Client: What is the target, and where is the site?

Consultant: It is ParE, a plasmid stabilization system protein from Rhodobacterales. The site spans a loop near its N-terminus and the adjoining helical surface.

Client: Here are the sequences.

Target: MAAYHLTVSAEADVVGIWQYTAGTWSEAQAQIYHAELQTCFSRLAAGPFRSFEDVAPGLRSCRVGRHVVFWLAAAGEVPQVIAVLHERMDIFSRLADRLKATK

Starting nanobody: QVQLVESGGGPVEAGGSLRLSCAASGRTSSIYSMAWFRQAPGKEREFLSVLYLRVGYTSIADSVKGRFTMSRDPAKITVYLQMNGLKPEDTAVYYCAALRRIVFPSSYTASRIDDWGQGTQVTVSS

Computed backbone of the complex, before any changes:
Amino acid sequence: MAAYHLTVSAEADVVGIWQYTAGTWSEAQAQIYHAELQTCFSRLAAGPFRSFEDVAPGLRSCRVGRHVVFWLAAAGEVPQVIAVLHERMDIFSRLADRLKATK
Amino acid sequence: QVQLVESGGGPVEAGGSLRLSCAASGRTSSIYSMAWFRQAPGKEREFLSVLYLRVGYTSIADSVKGRFTMSRDPAKITVYLQMNGLKPEDTAVYYCAALRRIVFPSSYTASRIDDWGQGTQVTVSS
Repeated sequence: MAAYHLTVSAEADVVGIWQYTAGTWSEAQAQIYHAELQTCFSRLAAGPFRSFEDVAPGLRSCRVGRHVVFWLAAAGEVPQVIAVLHERMDIFSRLADRLKATK
Repeated sequence: QVQLVESGGGPVEAGGSLRLSCAASGRTSSIYSMAWFRQAPGKEREFLSVLYLRVGYTSIADSVKGRFTMSRDPAKITVYLQMNGLKPEDTAVYYCAALRRIVFPSSYTASRIDDWGQGTQVTVSS
């Protein structure tokens, strides 16, 4: 059983980060950065987080490098990652759109 | 828990073409991407191509860029490897792989792949 799931939009976020990092820096740096993302994803259920319960039930975040990972936590379910957004983006607006898509 | 079945291998003359198929079955909803590798006699498995099923991103290894193309059937979990301009050095067992984690495979990451097919032999004669 997988330790987490990515929504289609979250998967697209991660692929976009790969394309940017591999194309802009080096493949070695991109691989290191993505290993950090994988470690974060694997630990979402039990790791530290910021709660955004006031925004949506079960909404949590944690920071990985220059990105913020947002996921929905629910009893009996693995974390569902809905977004991986760069810290300089309009996070609030993008997160709102992602929450509509999951409903 | 995913099963992968490759097909389409066989003998082919140099300069010829083959199309390999890989059908996935089982818990396919957990698959993020599918990839092609090959292994020539006495060598390690070499990464060729990866395709992310839901987002359509593909990557092709430099060694086969321009000759090999990866694609998928949009209706089912089946991927293809179109191989053109085949050379004797392309002779190898070709393996399909499924990745249940979002990783970007290379020849150095073959040991981290969870699900492999049985392989299909491609033999290119001169």

How do they meet?

Consultant: The structures and outcomes here are computed predictions, plausible but untested by experiment. Numbering runs sequentially along each chain, without an antibody scheme. The binder uses Tyr32 in CDR1; Tyr52, Arg54, Val55 and Tyr57 in CDR2; and Ile102, Val103 and Phe104 in CDR3. This design is the current lead until another outperforms it.

Client: What about alanine in place of Ile102, with valine in place of Ile113?

Consultant: The pair is predicted to diminish binding sharply, leaving no reliable bound arrangement. Ile102 rests against the target's Leu6, Glu11, Val14 and Phe41, while Ile113 makes no lasting contact. Alanine may be too small for that largely hydrophobic patch, though the mutations aren't separated.

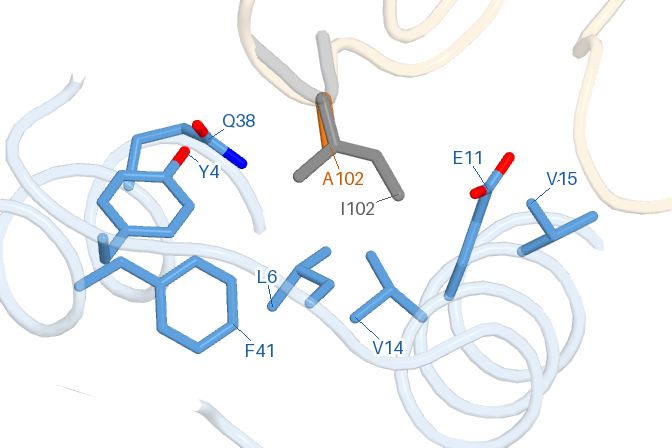
Alanine in place of Ile102, overlaid on the earlier pose near target Leu6, Val14 and Phe41, with the old side chain gray, the new orange and target residues blue. These views use one predicted model apiece and draw its polar contacts as dashes; a bond that most other predictions lack is treated as absent in the text.

Client: And leucine in place of Tyr52, with lysine in place of Arg54?

Consultant: That design is predicted to bind far more weakly. Leucine only grazes the target's Val15, where tyrosine sits snugly. Lysine still touches target Glu11, but loses arginine's salt bridge to it, the Val8 contact and the hydrogen bonds to the Leu6 and Thr7 backbone. Either mutation could be responsible.

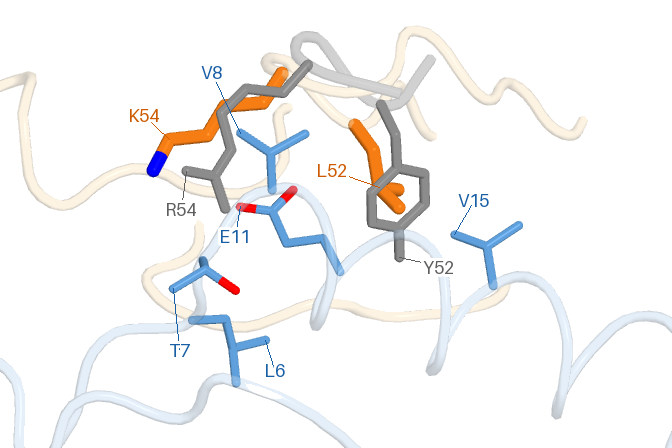
Leucine in place of Tyr52 and lysine in place of Arg54, with target Leu6, Thr7, Glu11 and Val15.

Client: Glutamate in place of Tyr52?

Consultant: It underperforms badly in silico, with no dependable pose. A carboxylate probably makes a poor substitute for a ring against the target's hydrophobic Val15, and nearby Glu11 may repel it.

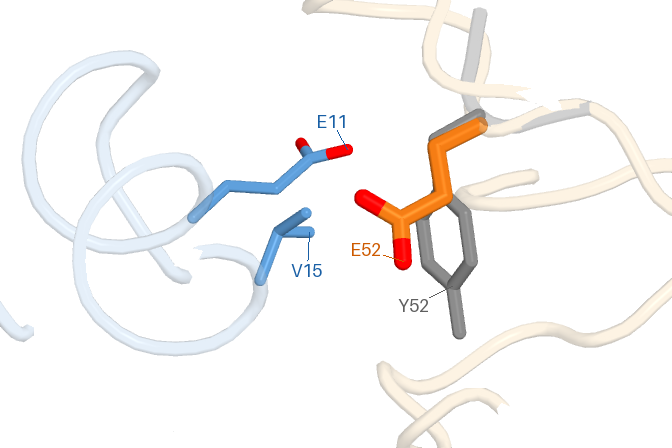
Glutamate in place of Tyr52, overlaid on the earlier pose beside target Glu11 and Val15.

Client: How does glutamine in place of Ile102 fare?

Consultant: It is predicted to bind worse. Glutamine touches the target's Leu6 and hydrogen-bonds to its backbone, but the contacts with Glu11, Val14, Phe41 and Gln38 go. The binder's Tyr32 also loses hold of Leu6 and Glu11. The new polar bond apparently cannot repay those losses.

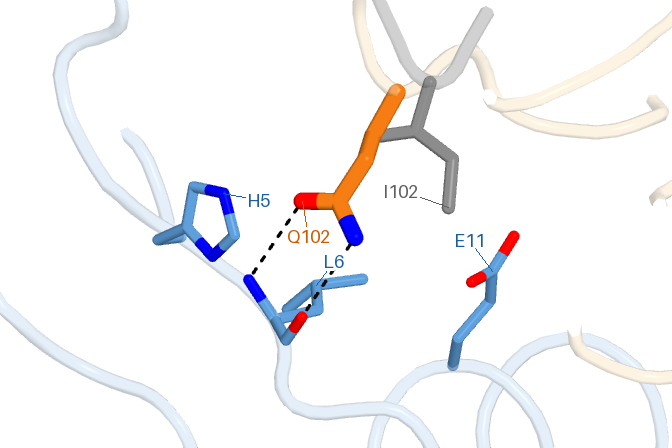
Glutamine in place of Ile102 near target His5, Leu6 and Glu11, with the old binder overlaid on the new pose.

Client: Histidine in place of Arg54?

Consultant: This is predicted to weaken binding greatly, and the placement becomes uncertain. Histidine is shorter and mostly neutral, so it probably cannot bridge the target's Glu11 and loop backbone as arginine does.

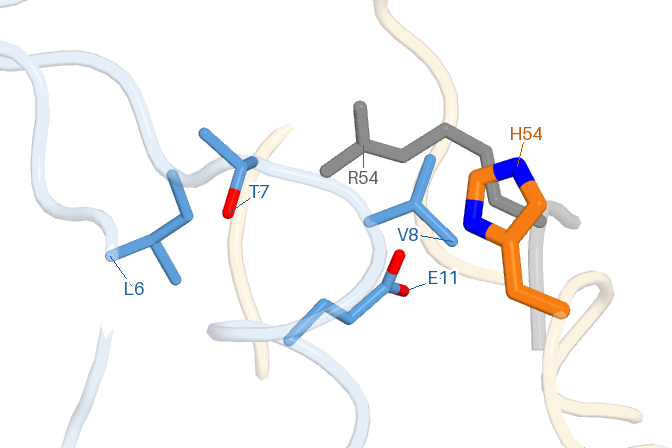
Histidine in place of Arg54, with target Leu6, Thr7, Val8 and Glu11.

Client: What does alanine in place of Tyr57 do?

Consultant: The variant is predicted to bind much worse. Tyrosine lies across the target's Val15, Trp18 and Gln19 and hydrogen-bonds to Trp18; alanine merely brushes Val15 and Gln19. The binder's Tyr32 loses its contacts too, suggesting that the ring steadies the wider interface.

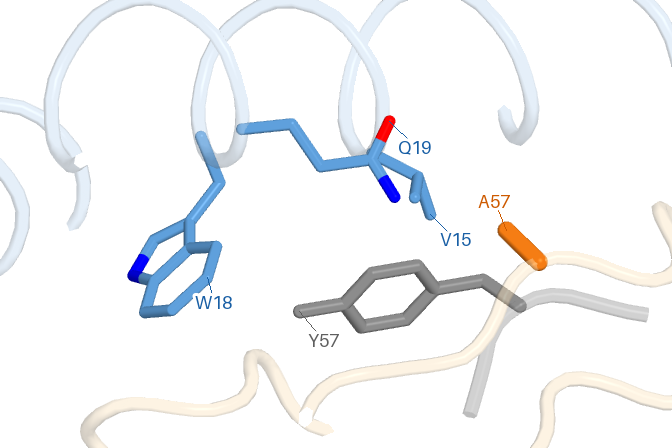
Alanine in place of Tyr57, facing target Val15, Trp18 and Gln19.

Client: Asparagine in place of Arg54, together with valine in place of Tyr57?

Consultant: Together they are predicted to diminish binding severely, and no convincing complex emerges. Asparagine lacks the charge for a salt bridge to target Glu11, and valine cannot hydrogen-bond to Trp18 through its side chain. Their shares of the loss are unknown.

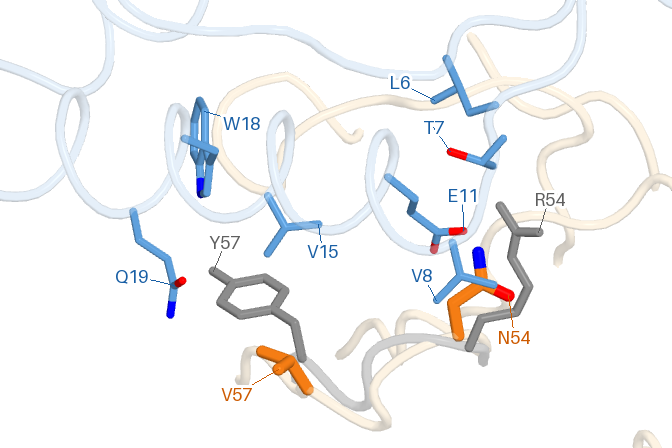
Asparagine in place of Arg54 and valine in place of Tyr57, overlaid on the earlier pose near target Glu11, Val15 and Trp18.

Client: Tyrosine in place of Phe104?

Consultant: It is predicted to bind much more weakly, without a trustworthy pose. Phenylalanine nestles among the target's Val14, Val15, Trp18 and His34, its backbone hydrogen-bonding to Gln31. The added hydroxyl may be too bulky or too polar there.

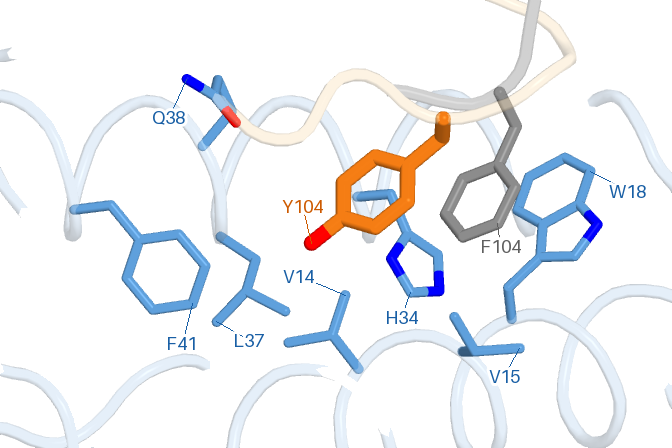
Tyrosine in place of Phe104, among target Val14, Val15, Trp18 and His34.

Client: And glycine in place of Ile102, combined with tyrosine in place of Phe104?

Consultant: The combination underperforms heavily in silico and finds no clear placement. Glycine removes the side chain facing target Leu6 and Val14, but the tyrosine alone already fares very poorly, so glycine's own cost is hidden.

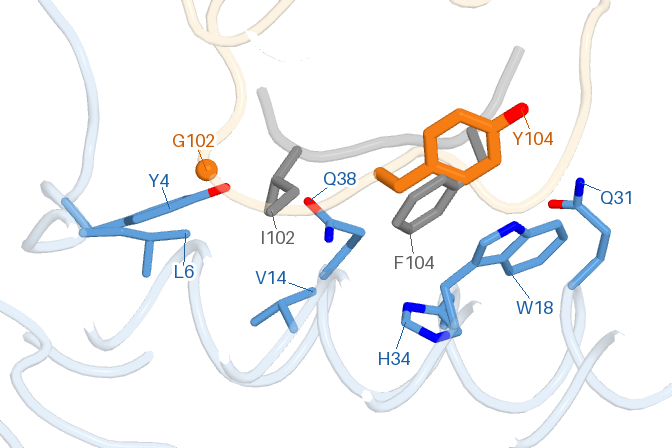
Glycine in place of Ile102 and tyrosine in place of Phe104, overlaid on the earlier pose near target Leu6, Val14, Trp18 and His34.

Client: Tyrosine in place of Arg54?

Consultant: This mutation is predicted to weaken binding drastically, leaving the pose in doubt. Tyrosine is long and can donate a hydrogen bond, but offers target Glu11 no positive charge, so reach alone seems insufficient.

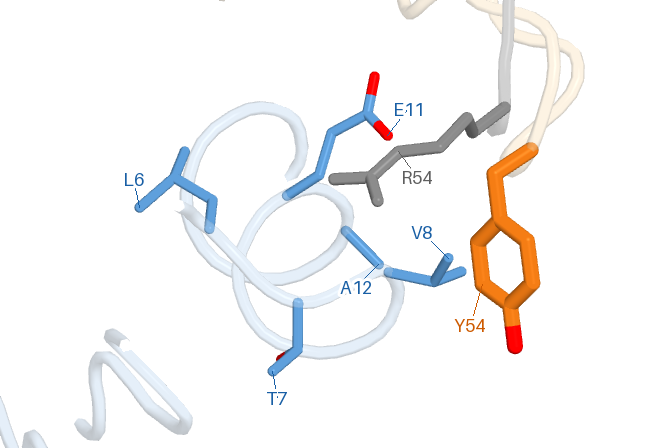
Tyrosine in place of Arg54, beside target Leu6, Thr7, Val8 and Glu11.

Client: What about glutamine in place of Val103?

Consultant: It is predicted to diminish binding. Valine leans on the target's Gln38, which glutamine hardly reaches. A compact, branched side chain may sit there more easily than a flexible polar one.

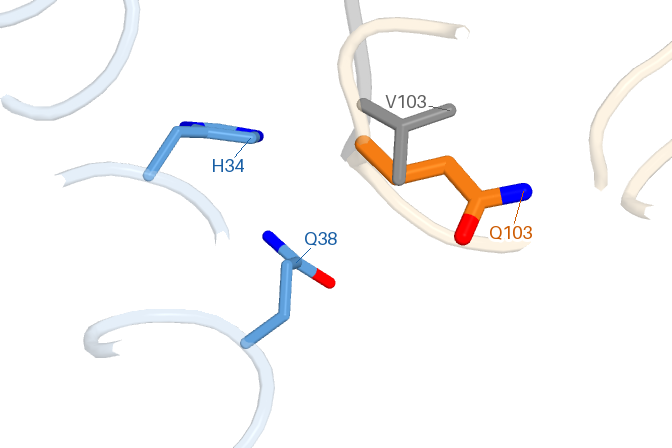
Glutamine in place of Val103, near target His34 and Gln38.

Client: Glutamine in place of Tyr32?

Consultant: That one is predicted to bind far worse, with no settled position on the target. Tyrosine touches target Leu6 and Glu11 and hydrogen-bonds to the Leu6 backbone. Glutamine can form hydrogen bonds too, but presumably lacks the ring's reach and rigid surface.

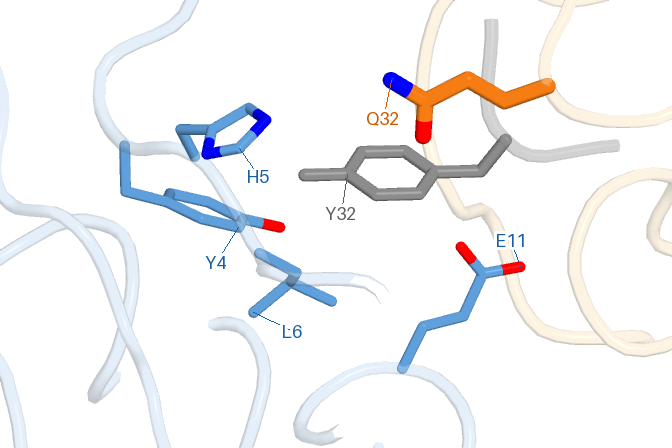
Glutamine in place of Tyr32, with target His5, Leu6 and Glu11.

Client: Phenylalanine in place of Tyr52, with leucine in place of Ile102?

Consultant: The pair is predicted to boost binding, and this becomes the current lead. Phenylalanine keeps the contact with target Val15, which seems not to need a hydroxyl. Leucine retains Glu11 and Val14, trades Leu6 and Phe41 for His34, and shifts the backbone hydrogen bond from Gln38 to His34. The binder's Tyr32 lets go of Leu6. These mixed changes don't clearly explain the gain, and neither mutation can be credited alone.

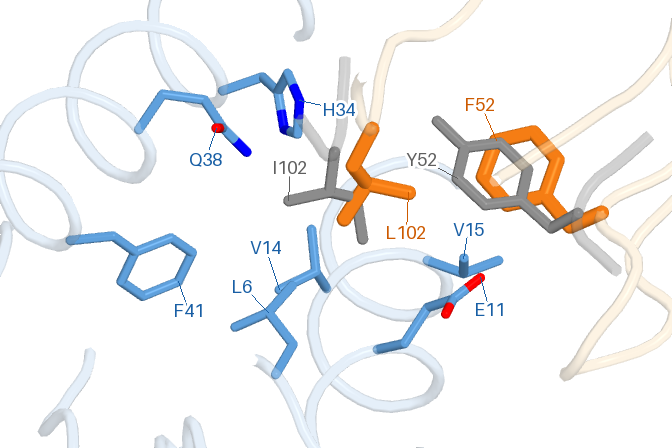
Phenylalanine in place of Tyr52 and leucine in place of Ile102, with target Glu11, Val14, Val15 and His34.

Client: On this new lead, how does tyrosine in place of Phe104 do?

Consultant: It again underperforms by a wide margin in silico. The ring keeps target Trp18 and His34 but leaves Val15 for Ala30 and Gln31, and the backbone hydrogen bond to Gln31 disappears. The binder's Leu102 also stops pressing against His34. The hydroxyl seems to displace the ring, and new contacts from binder Arg54 to Thr7 and binder Pro105 to Trp18 don't compensate.

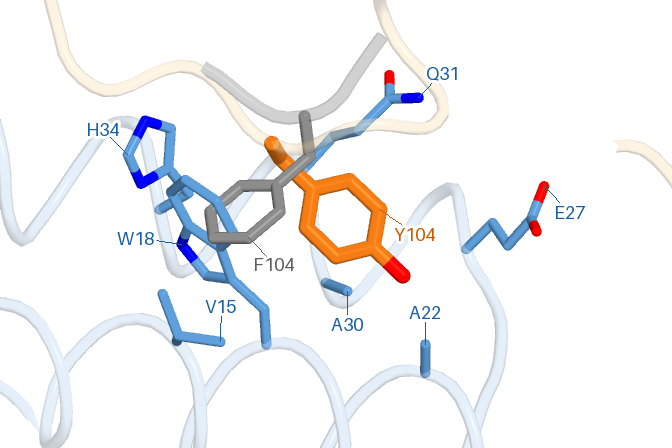
Tyrosine in place of Phe104, with target Val15, Trp18, Ala30, Gln31 and His34.

Client: Valine in place of Leu102?

Consultant: It is predicted to bind more tightly, so it joins Phe52 in the current lead. Valine keeps target Glu11 and Val14, gives up packing against His34 and regains Leu6, while its backbone hydrogen-bonds to both His34 and Gln38. The binder's Tyr32 and Tyr57 recover their hydrogen bonds to Leu6 and Trp18, and Phe52 now touches Glu11, although Arg54 lies less closely against it. The smaller hydrophobic side chain may let its neighbors settle better.

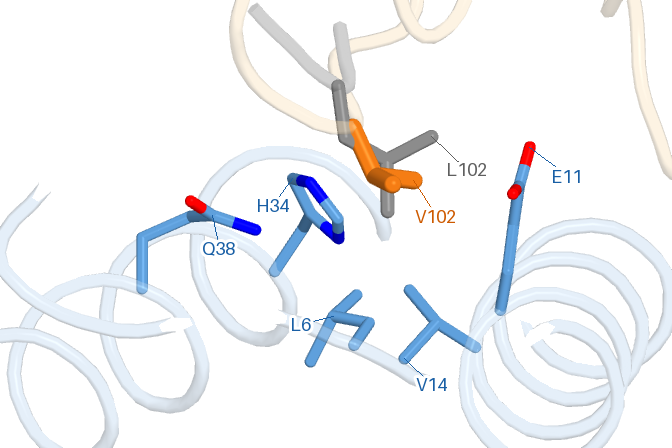
Valine in place of Leu102, among target Leu6, Glu11, Val14, His34 and Gln38.

Client: Glutamine in place of Tyr57?

Consultant: This round's mutation is predicted to weaken binding markedly. Glutamine keeps target Val15 but loses the Gln19 contact and the hydrogen bond to Trp18. The binder's Thr58 gains a backbone hydrogen bond to Gln19, but Tyr32 loses its bond to Leu6 and Phe52 leaves Glu11. As with alanine, removing this ring appears to loosen the wider interface.

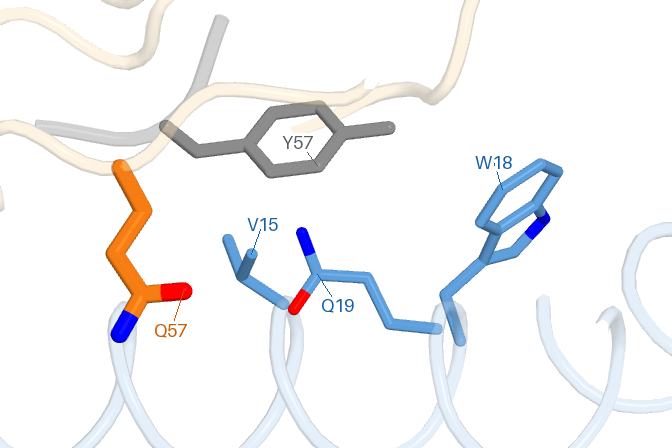
Glutamine in place of Tyr57, facing target Val15, Trp18 and Gln19.

Client: Which design is best overall?

Consultant: The one with phenylalanine in place of Tyr52 and valine in place of Ile102. It is predicted to bind far better than the start, with a confidently modelled interface.

Final nanobody: QVQLVESGGGPVEAGGSLRLSCAASGRTSSIYSMAWFRQAPGKEREFLSVLFLRVGYTSIADSVKGRFTMSRDPAKITVYLQMNGLKPEDTAVYYCAALRRVVFPSSYTASRIDDWGQGTQVTVSS

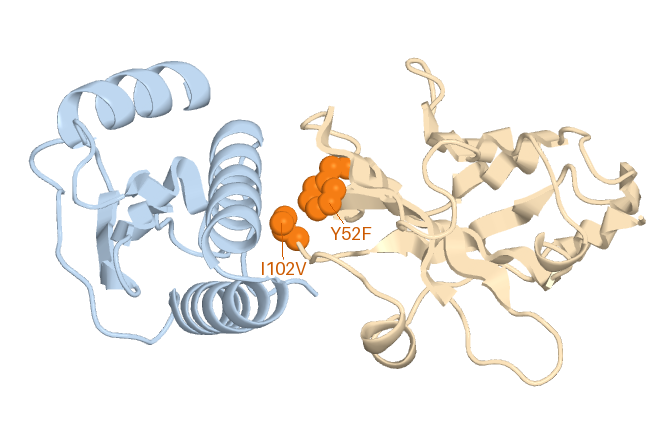
The whole final complex, target pale blue and binder pale orange, with the side chains that differ from the start as orange spheres.

Client: So what does this target want from a binder?

Consultant: At the target's Leu6 and Glu11, the predictions favor tyrosine at binder position 32 and arginine at 54, which bond to the loop backbone, with arginine also pairing with the charge. Along the helix they favor an aromatic ring at 52 against Val15, tyrosine at 57 bonding to Trp18, and phenylalanine at 104 among Val14, Val15, Trp18 and His34. Position 102 suits a modest, branched hydrophobic residue, with valine preferred to leucine and its backbone bonding to His34 and Gln38. Val55 touches target Glu11 and Ala12, but its alternatives are unexplored.

The predictions argue against glutamate at binder position 52, glutamine at 32, 57, 102 or 103, alanine at 57, giving up the arginine at 54, and adding a hydroxyl to the ring at 104.